The target is a BolA family protein from Dictyostelia, possibly one domain of a longer chain. BolA proteins are best known as partners of glutaredoxins in iron-sulfur cluster biology.

Target: MVITTQILESRLKETFKDEKDKITIEDLSGGCGAKFQIIIGSDQFTGLGLLERHRLVNNLISDFMNDIHAVQLKTWTLSQYDEKIKQL

The binding site combines a helix, an edge of strands and nearby loops. The helix shows L50, L51, H54, R55 and N58, with G49 just before it. The strands offer K35 and the stretch from A70 to K74, flanked by L28 and H69. Further along the chain, K84 adds another positive charge. The site therefore mixes greasy patches with several lysines and an arginine.

The starting binder is a 94-residue helical minibinder that meets this site mainly with helices 3 and 4.

Starting binder: SKRRRRRRERFDKEEFMEAFRRAAERHNIDIDEEQIRMVREFLEELEEEEGADFGDVVEVFFNQYKSFFAIDDDEDEKQAKKDFLRELAKIRRQ

In silico complex, binder last:
Amino acid sequence: MVITTQILESRLKETFKDEKDKITIEDLSGGCGAKFQIIIGSDQFTGLGLLERHRLVNNLISDFMNDIHAVQLKTWTLSQYDEKIKQL
Amino acid sequence: SKRRRRRRERFDKEEFMEAFRRAAERHNIDIDEEQIRMVREFLEELEEEEGADFGDVVEVFFNQYKSFFAIDDDEDEKQAKKDFLRELAKIRRQ
């Protein structure tokens, strides 16, 4: 099964449903061993350390990881998203 | 801030990268430059966050990058974690 940015976004939107939430997904490689960067801005991360945030997202997409070579996660609060997205 | 010793020494990016390299060699895995870059970027984000526990870093690392080690099941992952922690312990004693 080929995993697409749309598939990942649909899965993540099941949890990140707020109109203010931000989801940006980039395919970092063009086919074999698909690699993705996933950036999520959400206040659901407030009060969670960085590793707790990564665990939350990893659990949401874990069933895709057999079909994905790697994923780079950015898990930001909304204020961090506004600040950090300009630095990318 | 906790006063327990080793909090500032629990996570060191360069020690982690070296342990990662040594674990890959032990498993006869060739790690390319892109893989190294992705792992390094992950570690750099953690250095910006206080209080990262090394064990938690290893757990999240394997959840995101286990395919770099061609790990097929939970038992292989557990062994790779043990080998990685063993290599890190060796490096931290040098």
């Amino acid at each position: 099964m080929v995993i697409t940015t749309q598939i990942l976004e649909s899965r993540l939107k099941e949890t990140f449903k707020d109109e203010k939430d931000k989801i940006t997904i980039e395919d970092l490689s063009g086919g074999c061993g698909a690699k993705f960067q996933i950036i999520i801005g959400s206040d659901q991360f407030t009060g969670l350390g960085l590793l707790e945030r990564h665990r939350l997202v990893n659990n949401l997409i874990s069933d895709f990881m057999n079909d994905i070579h790697a994923v780079q996660l950015k898990t930001w609060t909304l204020s961090q998203y506004d600040e950090k997205i300009k630095q990318l | 801030s906790k006063r327990r010793r080793r909090r500032r020494e629990r996570f060191d990016k360069e020690e982690f990268m070296e342990a990662f390299r040594r674990a890959a060699e032990r498993h006869n895995i060739d790690i390319d430059e892109e893989q190294i870059r992705m792992v390094r970027e992950f570690l750099e984000e953690l250095e910006e966050e206080e209080g990262a526990d090394f064990g938690d870093v290893v757990e999240v690392f394997f959840n995101q990058y286990k395919s770099f080690f061609a790990i097929d099941d939970d038992e292989d992952e557990k062994q790779a974690k043990k080998d990685f922690l063993r290599e890190l312990a060796k490096i931290r004693r040098q």

No binding was measured: structures and outcomes alike are computed by a prediction model. Each candidate below is compared with the template, the best design so far.

### Candidate 1: Q35E/K66R

Two swaps are made on the starting binder. On helix 3, Q35 only grazes target H69. On helix 4, K66 has no lasting target contact.

The pair is predicted to strengthen binding, and it becomes the template. E35 now forms a salt bridge with target K35 and an H-bond to H69, while R66 H-bonds to target N66. A new negative charge beside a lysine is a likely help, though the two swaps are not separated.

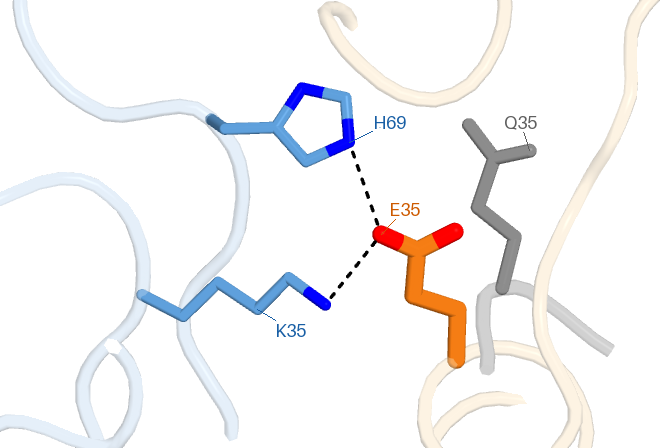
Q35E beside target K35 and H69, with the old side chain in gray, the new one in orange and the target's residues in blue. Each close-up shows one of several predicted models, with close polar atoms joined by dashes; only those that persist from model to model count as bonds in the text.

### Candidate 2: M38F/D56M

M38, on helix 3, packs against target Q72. D56, on helix 4, holds a salt bridge with target R55.

Predicted affinity is about level with the template, which stays. F38 reaches L28 and A70 as well as Q72, but M56 only brushes L51 and the R55 salt bridge is gone. Extra aromatic packing may be offsetting the lost charge pair.

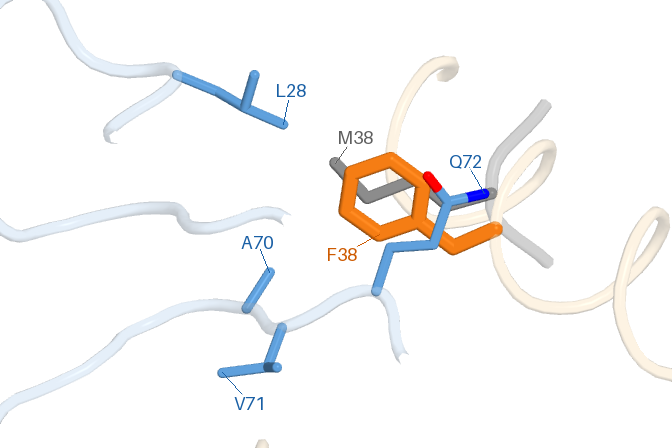
M38F near target L28, A70, V71 and Q72.

### Candidate 3: F42Y/Q64N

F42, on helix 3, packs on target H54. Q64, on helix 4, H-bonds to H54 and packs on L73.

This candidate scores below the template in predicted affinity and is not carried forward. Y42 keeps its packing and adds an H-bond to H54. N64 trades its H54 bond for one to N58, pairs backbone to backbone with V71 and still packs on L73. Elsewhere, E49 loses its contact with G49. This mixed balance does not explain the drop.

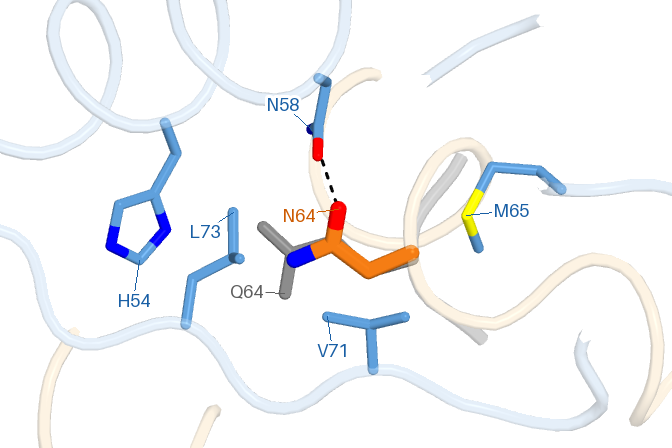
Q64N near target H54, N58, M65, V71 and L73.

### Candidate 4: E45Q/R66L

E45, on helix 3, packs on target L50 and forms a salt bridge with K74. R66, the arginine brought in by the first candidate, H-bonds to target N66.

The pair is a far poorer predicted binder, and the template stays. The model no longer settles on a reliable placement, so no new contacts can be read. Both swaps remove a charge. Losing the negative one opposite K74 is a plausible cause, but the pair leaves this open.

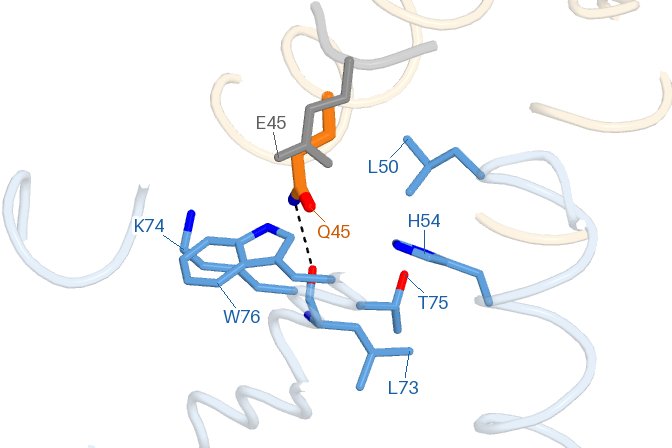
E45Q near target L50, H54, L73, K74, T75 and W76.

### Candidate 5: E34Q/E49F

E34, on helix 3, forms a salt bridge with target K35. E49, in the loop after that helix, packs on G49 and L50, and its side chain H-bonds to the backbone of L50.

Predicted affinity barely moves, so the template is kept. Q34 still H-bonds to K35, without the charge, and F49 packs on L50 alone. The binder's E35 may be enough to satisfy K35.

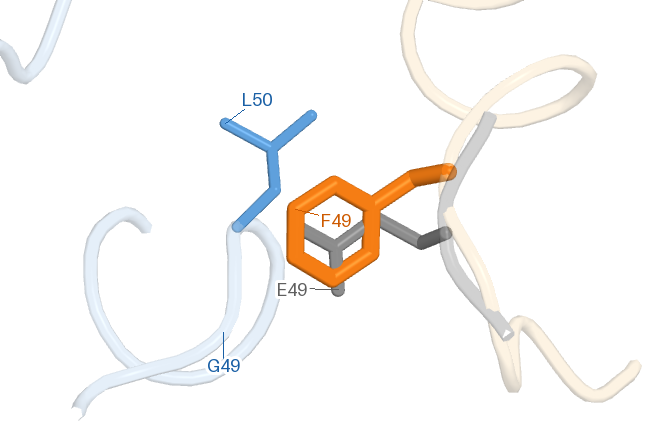
E49F near target G49 and L50.

### Candidate 6: D32S/S67G

D32, in the loop before helix 3, forms a salt bridge with target K35. S67, on helix 4, packs on H69, and its side chain H-bonds to the backbone of I68.

The pair is expected to enhance affinity and becomes the template. S32 hardly meets K35, but the backbone of G67 now H-bonds to both the backbone and the side chain of H69. Q64 also gains contact with N58. Having no side chain at 67 may let the two backbones come close.

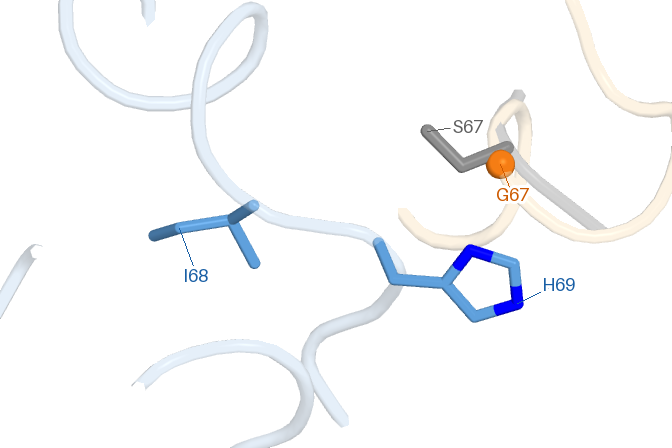
S67G near target I68 and H69.

### Candidate 7: E45D/N63T

E45 packs on target K74, forms a salt bridge with it and H-bonds to W76. N63, on helix 4, packs on N58.

Predicted affinity is higher than the template's, and both swaps are carried forward. D45 keeps the K74 salt bridge but loses the packing and the W76 bond, while T63 still packs on N58. The contacts do not account for the gain, although they do show that the shorter acid can still reach K74.

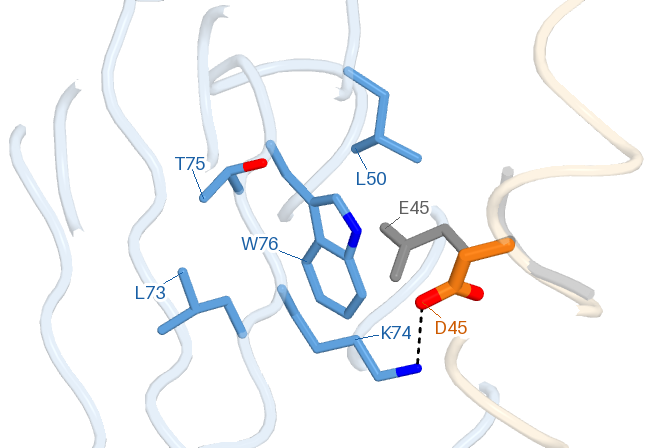
E45D near target L50, L73, K74, T75 and W76.

### Candidate 8: D56Q/V57D

D56 packs on target R55 and forms a salt bridge with it. Its helix 4 neighbor V57 lightly touches L51.

The pair is predicted to weaken binding severely, and the template stays. No dependable pose emerges, so there are no new contacts to compare. Placing a charge at 57, next to greasy L51, is one plausible cause. D56 had already lost its charge in the M38F/D56M candidate without a clear penalty.

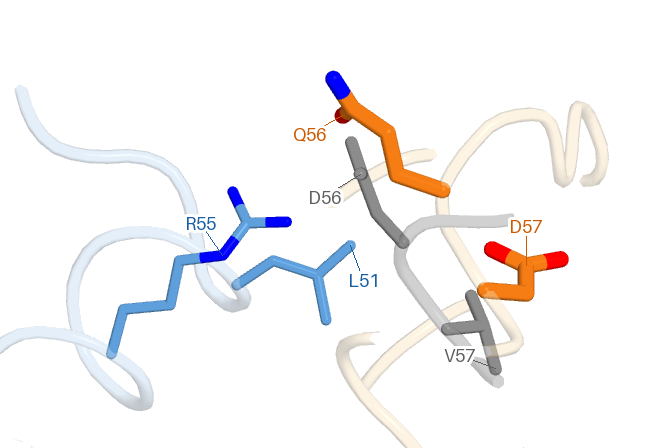
D56Q/V57D near target L51 and R55, with the variant laid onto the earlier design's pose.

### Candidate 9: E41I/A52Y/Y65F

E41, on helix 3, packs on target Q72, H-bonds to it and forms a salt bridge with K74. A52, in the loop between helices 3 and 4, grazes L51. Y65, on helix 4, packs on A70.

The three swaps together leave predicted affinity essentially unchanged, and none is kept. I41 retains only the Q72 packing, Y52 now packs on L51, and F65 still packs on A70. The added greasy contact may be making up for the lost polar ones.

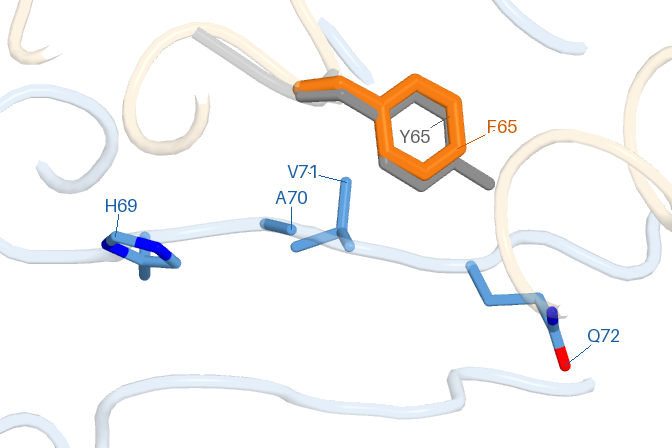
Y65F near target H69, A70, V71 and Q72.

### Candidate 10: E49D/D56E

Here two acids change length. E49 packs on target L50, and D56 packs on R55 with a salt bridge.

The result is a predicted tie, and the template holds. D49 packs on L50 and H-bonds to its backbone, while E56 keeps both the packing and the salt bridge with R55. Charge is unchanged at both positions, which probably explains the small effect.

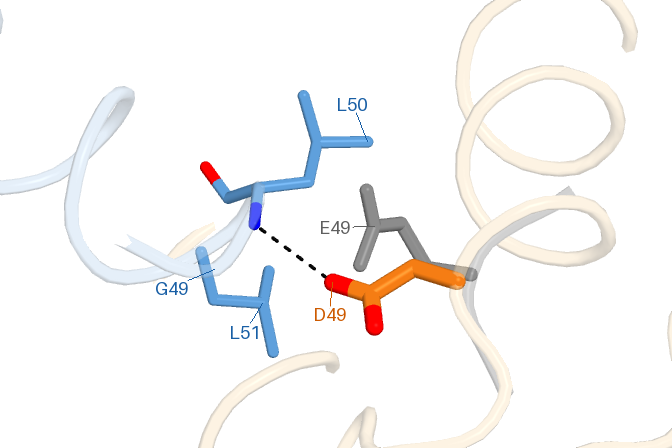
E49D near target G49, L50 and L51.

### Candidate 11: A23L/L46A/Q64N

A23, on helix 2, does not touch the target. L46, on helix 3, packs on L50 and L51. Q64 H-bonds to H54 and N58, packs on N58, V71 and L73, and bonds with the backbone of V71.

This candidate scores above the template in predicted affinity and replaces it. A46 merely grazes L50. N64 keeps its bonds to N58 and to the V71 backbone but loses H54 and the packing. F42 and D56 now pack on L51, perhaps using room left by the smaller residue at 46. Which swap matters most is unresolved.

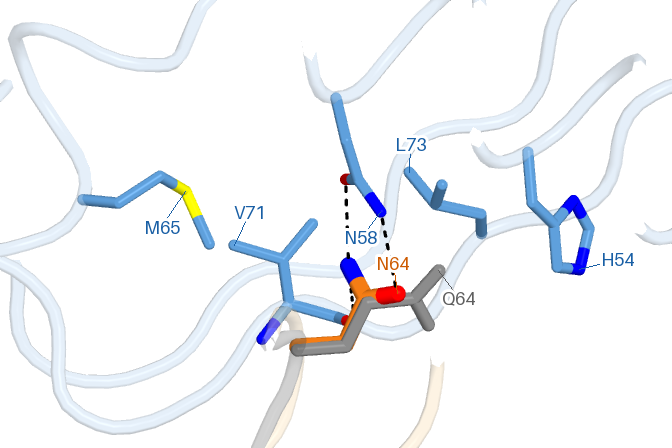
Q64N near target H54, N58, M65, V71 and L73.

### Candidate 12: A46V/Y65F

A46 lightly touches target L50. Y65 packs on A70 and V71.

The pair is a better predicted binder and becomes the template. V46 makes light contact with both L50 and L51, F65 packs on A70 only, and E35 gains an H-bond to H69. Restoring some greasy bulk at 46 may help, but the contact changes are small and the swaps are not separated.

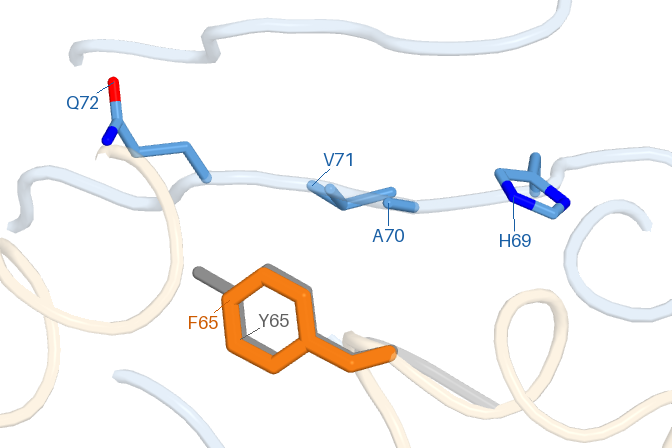
Y65F near target H69, A70, V71 and Q72.

### Candidate 13: E34D/E41D

E34 forms a salt bridge with target K35. E41 H-bonds to Q72 and forms a salt bridge with K74.

Predicted affinity stays level, and the template is unchanged. D34 has no lasting target contact, whereas D41 keeps both of its partners. With E35 also facing K35, the loss at 34 may cost little.

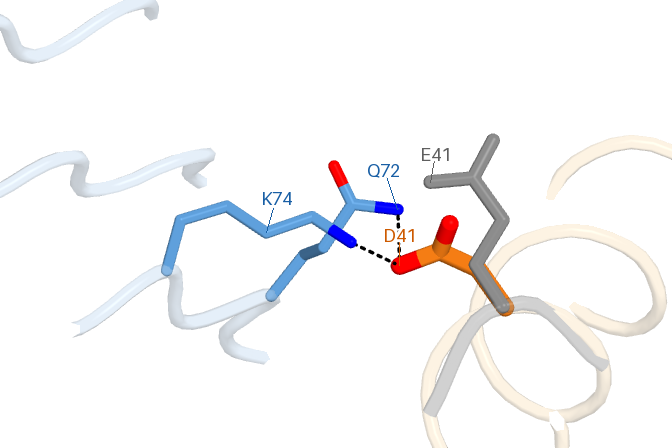
E41D near target Q72 and K74.

### Candidate 14: E34R/E49D

E34 again starts with its salt bridge to target K35. E49 packs on G49 and L50 and H-bonds to the backbone of L50.

This candidate is predicted to bind about as well as the template, which remains in place. R34 packs on L28 instead of pairing with K35, and D49 keeps its L50 contacts but not G49. The new greasy contact may balance the lost charge pair.

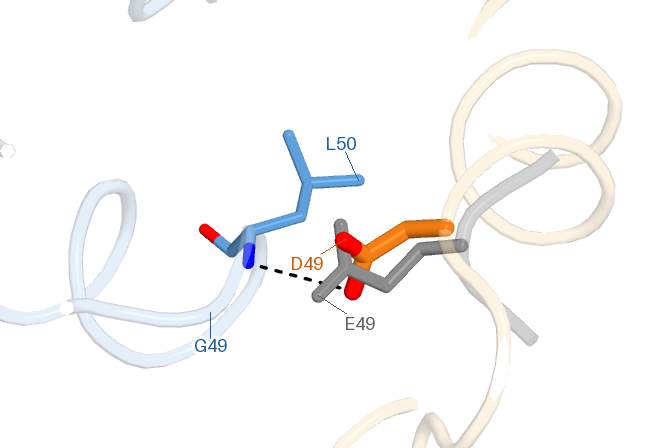
E49D near target G49 and L50.

### Candidate 15: E59D/N64Y

E59, on helix 4, forms a salt bridge with target R55. N64 H-bonds to N58, packs on L73 and bonds with the backbone of V71.

The pair is expected to reduce affinity, and the template stays. D59 keeps its salt bridge. Y64 packs on H54, N58, V71 and L73, yet F42, D56 and V57 all lose their packing on L51. The bulk of tyrosine may be disturbing its neighbors.

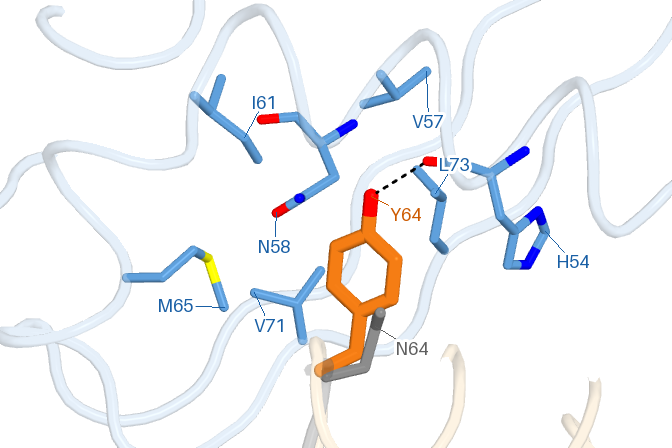
N64Y near target H54, V57, N58, I61, M65, V71 and L73.

### Candidate 16: R6H/D74R/Q79R

R6 lies on helix 1, and D74 and Q79 on helix 5. None has a lasting contact with the target.

Predicted affinity is practically the same, so the template is retained. The new residues do not reach the target either, which fits the flat result.

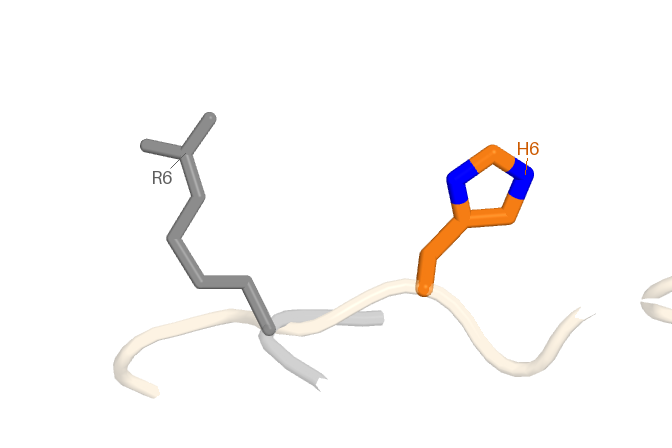
R6H with the old binder laid onto the new pose, where no target residue is close enough to be drawn.

### Candidate 17: V46I/R66K

V46 lightly touches target L50 and L51. R66 grazes M65, N66 and H69.

The pair neither gains nor loses appreciably in predicted affinity, and the template stands. I46 packs more firmly on L50 and L51, while K66 touches only N66. Positive charge is kept at 66, and the modest gain at 46 may offset the thinner contact there.

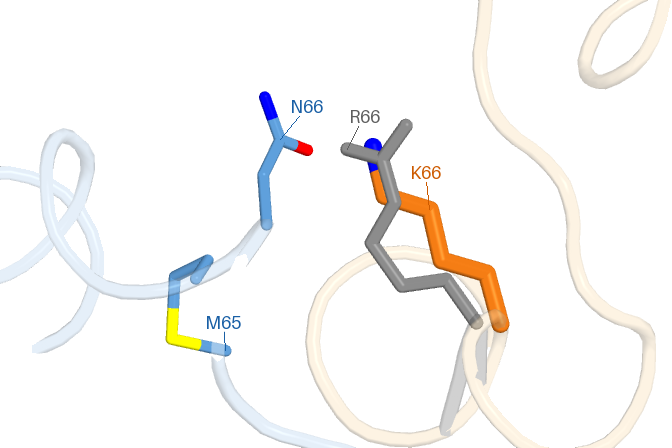
R66K near target M65 and N66.

### The final design

The overall best is the A46V/Y65F candidate, predicted to bind far better than the starting binder, with an interface the model places confidently. It differs from the start by A23L, D32S, Q35E, E45D, L46V, N63T, Q64N, Y65F, K66R and S67G.

Final binder: SKRRRRRRERFDKEEFMEAFRRLAERHNIDISEEEIRMVREFLEDVEEEEGADFGDVVEVFFTNFRGFFAIDDDEDEKQAKKDFLRELAKIRRQ

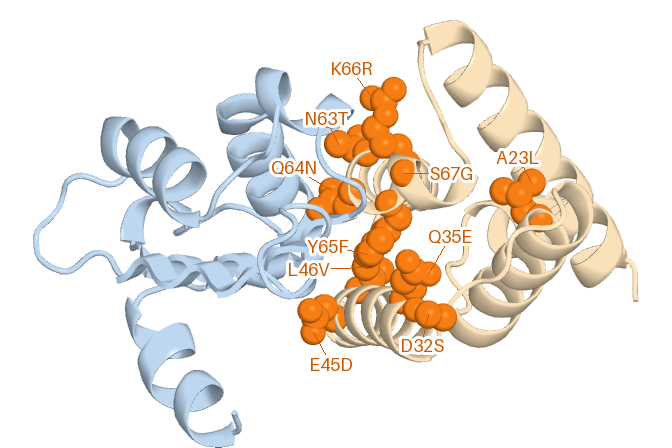
The whole final complex, with the target in pale blue, the binder in pale orange and the side chains that differ from the start as orange spheres.

### What this target wants from a binder

The predictions favor acids facing the target's positive charges. E35 pairs with K35, D45 and E41 with K74, D56 and E59 with R55, and E48 with K84. These positions are not equally strict. Swaps at 34, 41 and 49 leave predictions level, while E45Q appears in a failed pair, so an acid at 45 is the safer choice.

Around L51 and H54, the favored side chains are greasy: F42, V57 and V60. A charge at 57 is best avoided, though it was tried only alongside D56Q. F42Y is also doubtful, since its partner Q64N later appears in an improved candidate. At 46, valine and isoleucine perform alike.

Along the strand edge, the best design has M38 across L28, K35, A70 and Q72, F65 on A70, and N64 bonded to N58 and the V71 backbone. Tyrosine at 64 looks too bulky, although E59D came with it. Near H69, G67 offers its backbone and F68 packs alongside. Swaps far from the interface, on helices 1 and 5, bring no predicted gain.